# A nanobody against 2-aminomuconate deaminase

The nanobody covers a patch of 2-aminomuconate deaminase where two short strands present hydrophobic side chains beside a polar loop, with further loops at the rim. All structures and effects on binding here are computational predictions, not measurements.

Target sequence: MSVNGQAVILNDRAQALAAYPHARIAGGLIFVSGVSSRNPDNSYEGVTILPDGQFQTDIRAQTRAVLNNIDAILRKAGASLKHVVDLTVFLVDMKDYAAFNEVYNTFFDAETGPSRTTVAVAQLPAKPIVIEIKATALAP

Starting nanobody: QVQLVETGGGLVQPGGSLRLSCTASGFIFDVFPMTWYRQAPGKQRELVAVIDSDFGGTNYTDSVRGRFTISRDNTKNMVYLQMNSLKPEDTAVYYCNVGAATSWGQGTQVTVSS

Residues are numbered sequentially along each chain, not by an antibody scheme. Every change is to the binder, and each variant is compared with its parent, the best design so far.

## CDR1 and its surroundings

Binder Pro33 in CDR1 rests against target Tyr44. Does changing proline 33 to leucine raise, lower or preserve binding?

Prediction: Raises it. Leucine keeps Tyr44 and also reaches target Asn42, while binder Val31 gains target Pro128. The longer side chain probably fits the polar loop more closely. This variant becomes the parent.

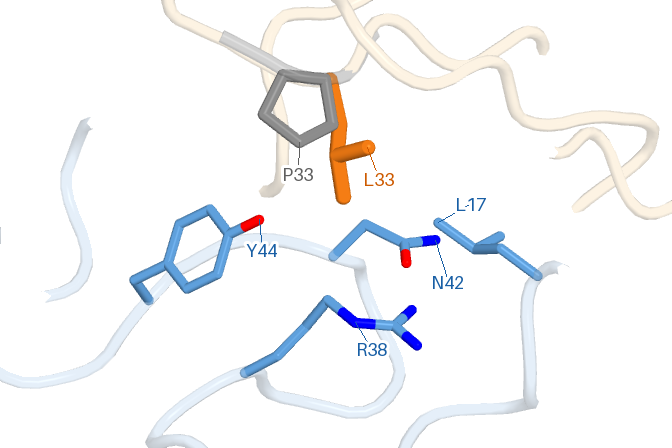
Proline 33 to leucine near target Asn42 and Tyr44, with the old side chain gray, the new one orange and target residues blue. Dashes in these pictures mark polar contacts in a single prediction; the text follows the consensus of the predictions, so the two can differ.

Binder Phe32 in CDR1 nestles among target Val47, Ile49, Phe55 and Pro128. Would phenylalanine 32 to tyrosine bind more weakly or more strongly?

Prediction: Far more weakly. Tyrosine retains only Ile49 and Pro128. This hydrophobic cluster probably accommodates the added hydroxyl poorly.

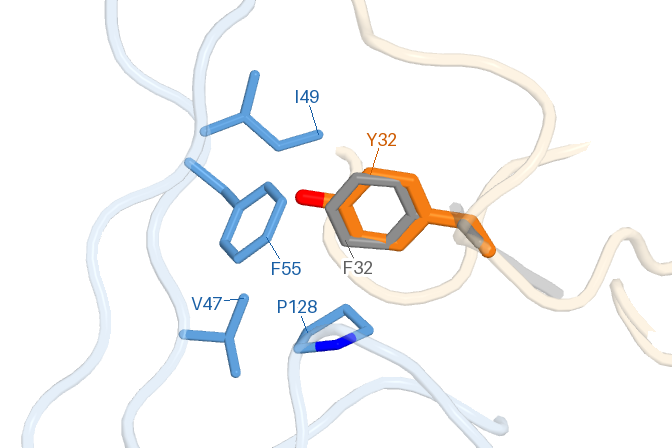
Phenylalanine 32 to tyrosine among target Val47, Ile49, Phe55 and Pro128.

Binder Phe27 in CDR1 lies against target Ile49. Would phenylalanine 27 to leucine compromise the hold?

Prediction: Yes, it probably would. Leucine still meets Ile49, but binder Val98 loses touch with it. The broader ring may support the packing here better.

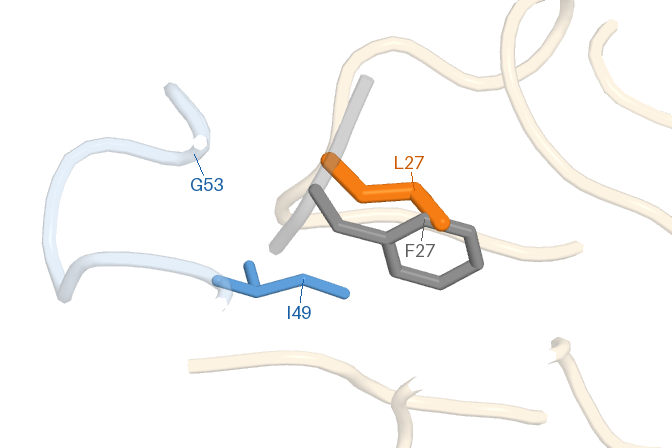
Phenylalanine 27 to leucine beside target Ile49 and Gly53.

Binder Phe32 fills the hydrophobic cluster, and Asp54 in CDR2 grazes target Gln123 and Lys127. What is the effect of phenylalanine 32 to histidine with aspartate 54 to leucine?

Prediction: Strongly negative. No reliable pose emerges. A polar ring plausibly suits the cluster poorly, though the two effects cannot be separated.

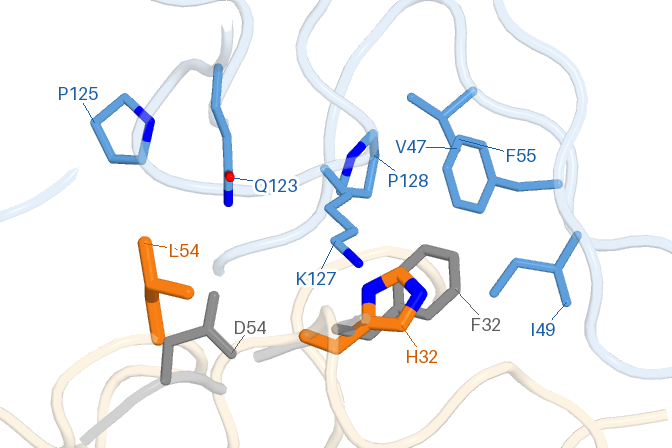
Phenylalanine 32 to histidine and aspartate 54 to leucine, with target Val47, Ile49, Phe55, Gln123 and Lys127.

Binder Phe27 contacts target Ile49, while Thr35 in CDR1 now only brushes target Asn42. True or false: phenylalanine 27 to tyrosine with threonine 35 to phenylalanine changes binding very little?

Prediction: False; binding deteriorates sharply. The model cannot place this variant confidently. Either the hydroxyl near Ile49 or the bulky ring beside Asn42 could be responsible.

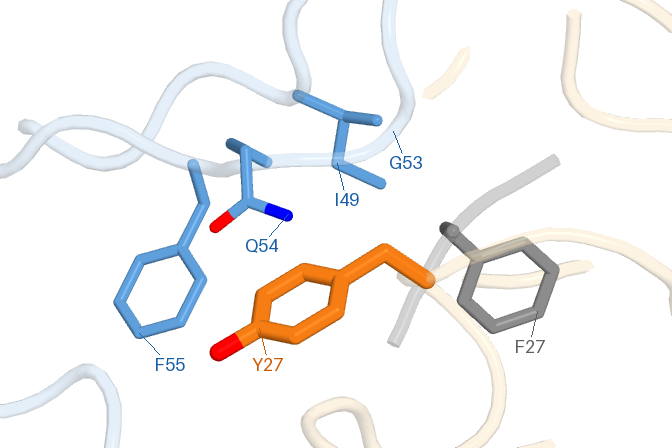
Phenylalanine 27 to tyrosine near target Ile49 and Phe55, with the variant laid onto the parent's pose.

## The polar loop and the neighboring strands

Binder Thr35 skims target Asn42, and Gly99 in CDR3 lightly touches target Asn42 and Ser43. Does threonine 35 to asparagine with glycine 99 to histidine raise, lower or preserve binding?

Prediction: Raises it. Asn35 hydrogen-bonds to Asn42. His99 lies against target Ser43, Tyr44, Val47 and Ile49 and hydrogen-bonds to the backbone of Tyr44 and Val47. Together these gains seem to outweigh the contacts lost by binder Leu33, Tyr37 and Val98. Both changes carry forward.

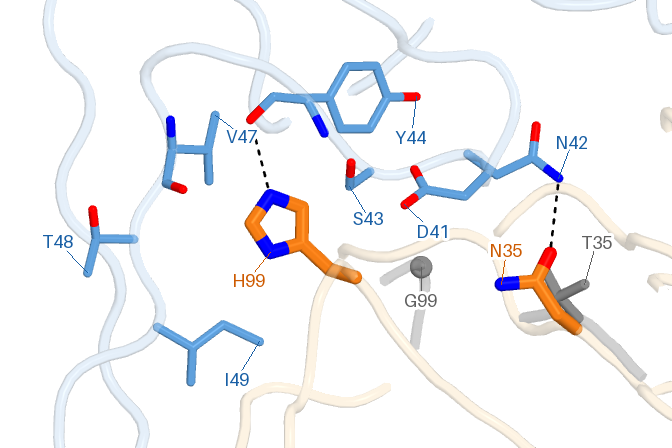
Threonine 35 to asparagine and glycine 99 to histidine, with target Asn42, Ser43, Tyr44, Val47 and Ile49.

Binder Phe27 meets target Ile49. Its neighbor Ile28 leans on target Gln54 and Phe55 and shares a backbone hydrogen bond with target Gly53. Would phenylalanine 27 to histidine with isoleucine 28 to serine bind more weakly or more strongly?

Prediction: Much more weakly, with no dependable pose. Both replacements are polar, which probably costs hydrophobic packing along the strands.

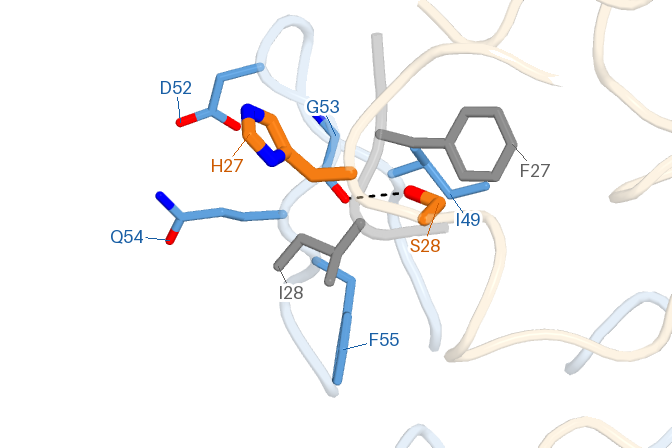
Phenylalanine 27 to histidine and isoleucine 28 to serine, with target Ile49, Gln54 and Phe55.

Binder Asp30 in CDR1 grazes target Lys127, and Asn35 hydrogen-bonds to target Asn42. Would aspartate 30 to lysine with asparagine 35 to aspartate compromise the hold?

Prediction: Yes, severely, and the pose becomes uncertain. Lysine might repel Lys127, while aspartate cannot donate a side-chain hydrogen bond and may be repelled by target Asp41.

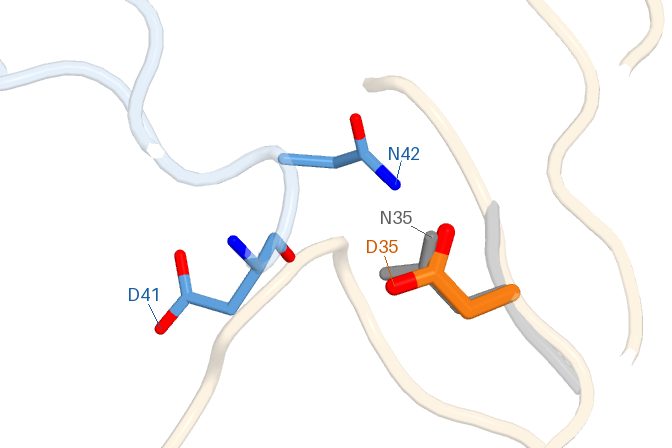
Asparagine 35 to aspartate near target Asp41 and Asn42, with the variant laid onto the parent's pose.

In CDR2, binder Val50 touches target Asn42, while binder Phe55 has no steady partner. What is the effect of valine 50 to histidine with phenylalanine 55 to tyrosine?

Prediction: Strongly negative. His50 hydrogen-bonds to Asn42 and reaches target Leu17, which binder Asp52 loses. Binder Tyr37 regains a hydrogen bond to the backbone of target Asp41, and Tyr55 stays unengaged. These contacts do not explain the drop.

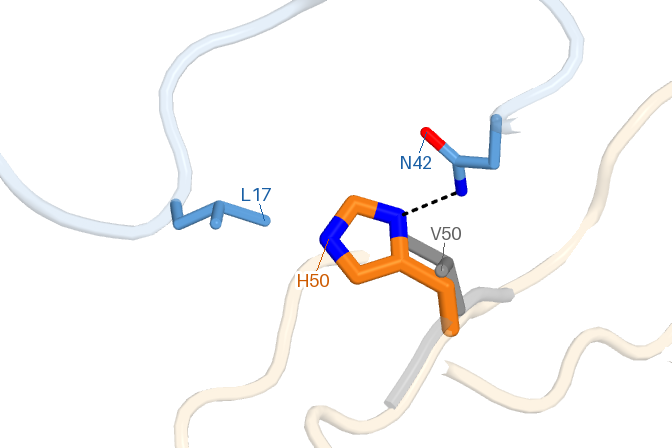
Valine 50 to histidine beside target Leu17 and Asn42.

## Where CDR1 and CDR3 meet the target

Binder Ile28 contacts target Gly53, Gln54 and Phe55, while Ala101 in CDR3 makes no lasting contact. True or false: isoleucine 28 to leucine with alanine 101 to threonine changes binding very little?

Prediction: False; binding improves. Leu28 keeps the Gly53 backbone bond and Phe55 but drops Gln54, and Thr101 just reaches target Ile49. The contacts offer no clear reason for the gain. Both changes join the parent.

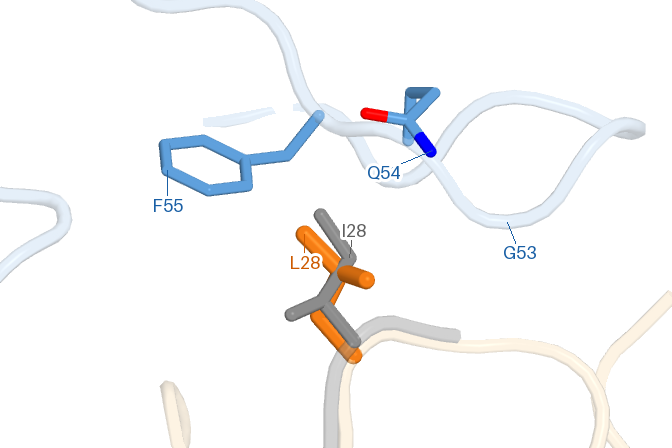
Isoleucine 28 to leucine beside target Gly53, Gln54 and Phe55.

Binder Phe32 occupies the hydrophobic cluster, and Leu33 rests on target Asn42. Does phenylalanine 32 to valine with leucine 33 to tyrosine raise, lower or preserve binding?

Prediction: Lowers it greatly. No convincing pose is found. Valine may underfill the cluster, and tyrosine may crowd the loop.

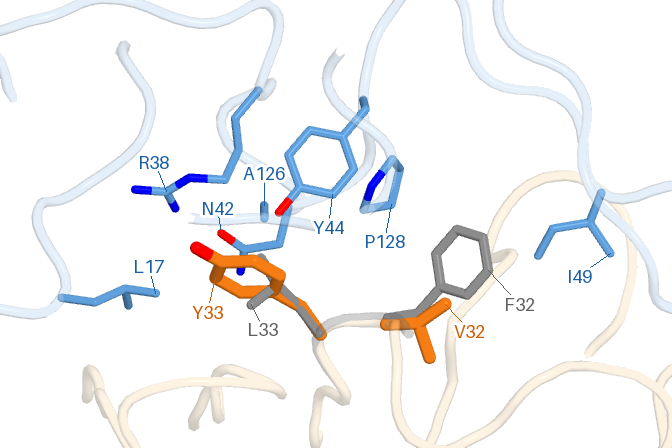
Phenylalanine 32 to valine and leucine 33 to tyrosine near target Asn42, Ile49 and Pro128, with the variant laid onto the parent's pose.

Binder Leu33 touches target Asn42, and His99 spans target Ser43, Tyr44, Val47 and Ile49. Would leucine 33 to glutamine with histidine 99 to alanine bind more weakly or more strongly?

Prediction: Far more weakly. Gln33 hydrogen-bonds to Asn42, but binder Asn35 and Val50 lose that residue. Ala99 forms backbone bonds with Ser43 and Tyr44 yet misses Val47 and Ile49. The new bonds apparently cannot replace what is lost.

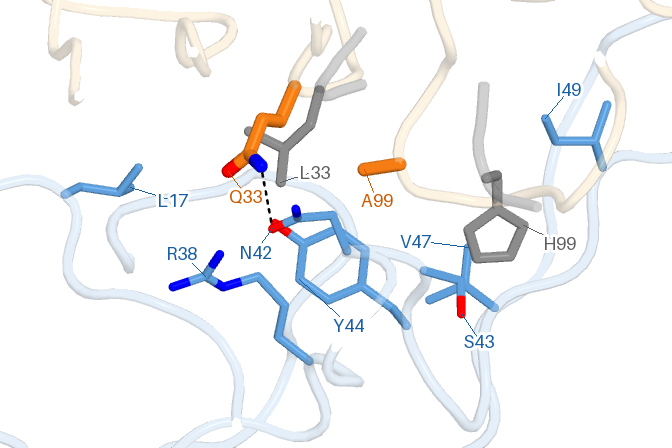
Leucine 33 to glutamine and histidine 99 to alanine, with target Asn42, Tyr44, Val47 and Ile49.

Binder Leu33 again starts on target Asn42, with His99 bonded to the backbone of target Tyr44 and Val47. Would leucine 33 to histidine with histidine 99 to tyrosine compromise the hold?

Prediction: Yes, badly. The binder has no trustworthy placement. Tyrosine lacks histidine's ring nitrogens and may not reproduce its bonds, though His33 could also be at fault.

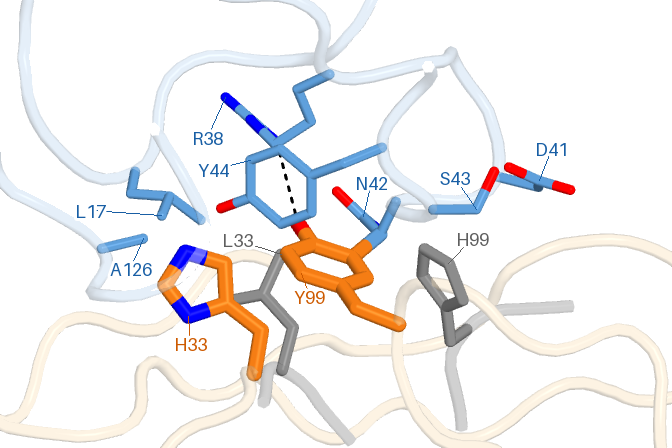
Leucine 33 to histidine and histidine 99 to tyrosine, with target Arg38, Asn42, Ser43 and Tyr44.

## The rim and the hydrophobic cluster

Binder Gly26 in CDR1 brushes target Ile49 and Gly53, and Thr58 in CDR2 brushes target Ala16 and Leu17. What is the effect of glycine 26 to serine with threonine 58 to isoleucine?

Prediction: Strongly negative. Ile58 gains a backbone bond with Leu17, but Ser26 has no steady contact, and binder Phe27 and Leu28 lose their partners. Despite gains elsewhere, CDR1 seems to lift from the strands, perhaps because it needs glycine's flexibility.

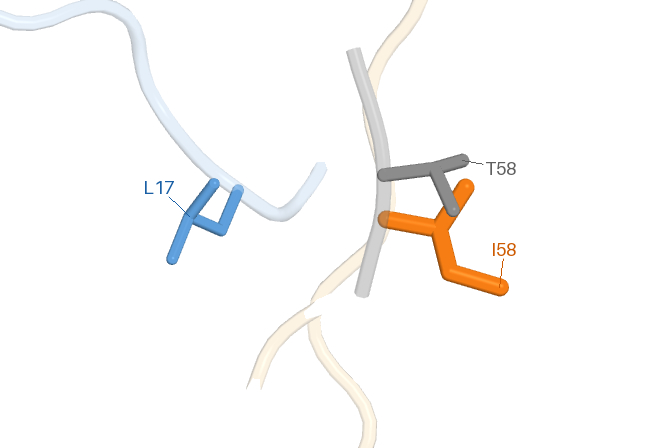
Threonine 58 to isoleucine beside target Leu17.

Binder Leu28 contacts target Gly53 and Phe55, while Ala100 in CDR3 skims target Asp41 and Ser43. True or false: leucine 28 to arginine with alanine 100 to isoleucine changes binding very little?

Prediction: False; binding deteriorates greatly. Arg28 keeps Gly53 and hydrogen-bonds to target Gln54 but leaves Phe55. Ile100 reaches target Ile49, which binder Phe27 loses, and His99 gives up its bond to target Tyr44. The new contacts may come at the expense of better ones.

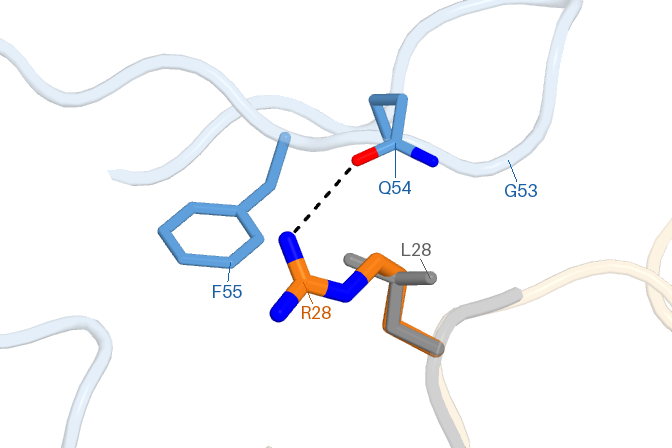
Leucine 28 to arginine beside target Gly53, Gln54 and Phe55.

Binder Phe32 sits in the hydrophobic cluster, while Val98 in CDR3 no longer has a steady partner. Does phenylalanine 32 to methionine with valine 98 to leucine raise, lower or preserve binding?

Prediction: Lowers it sharply, leaving the pose unresolved. Flexible methionine may be a poor substitute for a flat ring, although Leu98 could contribute.

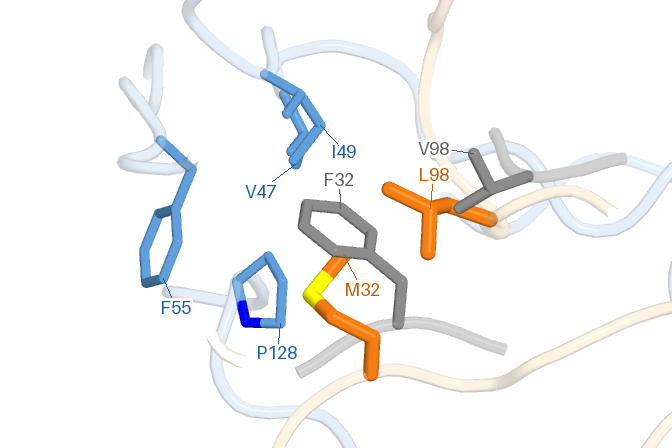
Phenylalanine 32 to methionine and valine 98 to leucine, with target Val47, Ile49, Phe55 and Pro128.

Binder Leu33 lies against target Asn42. Would leucine 33 to tyrosine, on its own, bind more weakly or more strongly?

Prediction: Much more weakly. Tyrosine keeps Asn42 and adds target Leu17, Arg38 and Ala126, so lost contacts are not the explanation. The ring may be too bulky for this space.

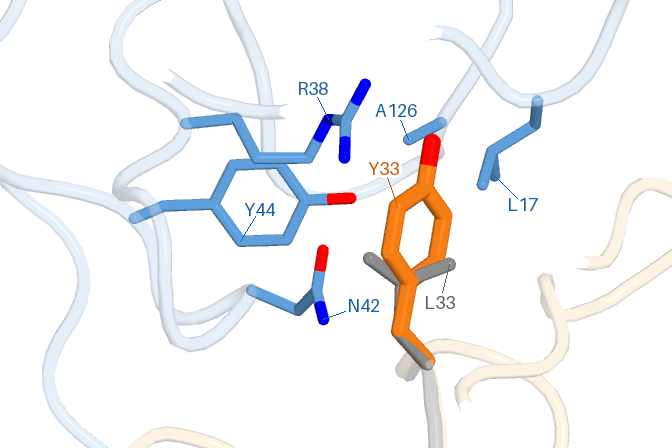
Leucine 33 to tyrosine among target Leu17, Arg38, Asn42 and Ala126.

Binder Val31 in CDR1 touches target Phe55, Lys127 and Pro128, next to Phe32 in the cluster. Would valine 31 to tyrosine with phenylalanine 32 to isoleucine compromise the hold?

Prediction: Yes, heavily. Tyr31 keeps only Lys127, Ile32 keeps only target Phe55, and binder Phe27 loses target Ile49. Much of the hydrophobic packing disappears, which probably explains the decline.

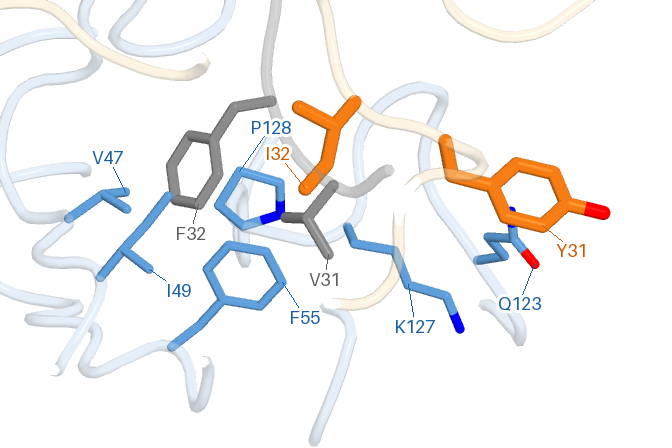
Valine 31 to tyrosine and phenylalanine 32 to isoleucine, with target Ile49, Phe55, Lys127 and Pro128.

## What the target wants from a binder

The best design carries Leu28, Leu33, Asn35, His99 and Thr101. It is predicted to bind far better than the starting nanobody, with a confidently modelled interface.

Final nanobody: QVQLVETGGGLVQPGGSLRLSCTASGFLFDVFLMNWYRQAPGKQRELVAVIDSDFGGTNYTDSVRGRFTISRDNTKNMVYLQMNSLKPEDTAVYYCNVHATTSWGQGTQVTVSS

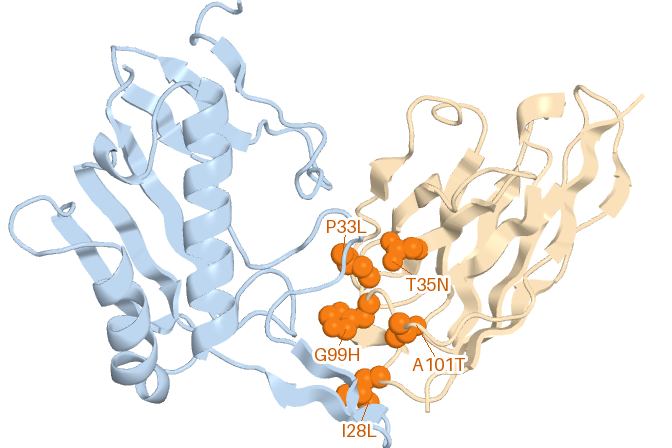
The final complex, with the target pale blue, the binder pale orange and side chains that differ from the start as orange spheres.

On the hydrophobic side, the predictions favor binder Phe32 against target Val47, Ile49, Phe55 and Pro128, since every variant replacing it fares far worse. They also favor Phe27 on target Ile49, with aliphatic side chains at 28 and 31 covering target Phe55.

At the polar loop, they favor binder Leu33 and a neutral hydrogen-bonding Asn35 at target Asn42, together with His99, which both packs and bonds to the target backbone. Asn35 and His99 arrive together, as do Leu28 and Thr101, so their individual contributions are unknown.

The predictions argue against tyrosine at 32 or 33 and, less certainly, against polar replacements at 27 and 28 or trading established hydrophobic packing for extra contacts at the rim.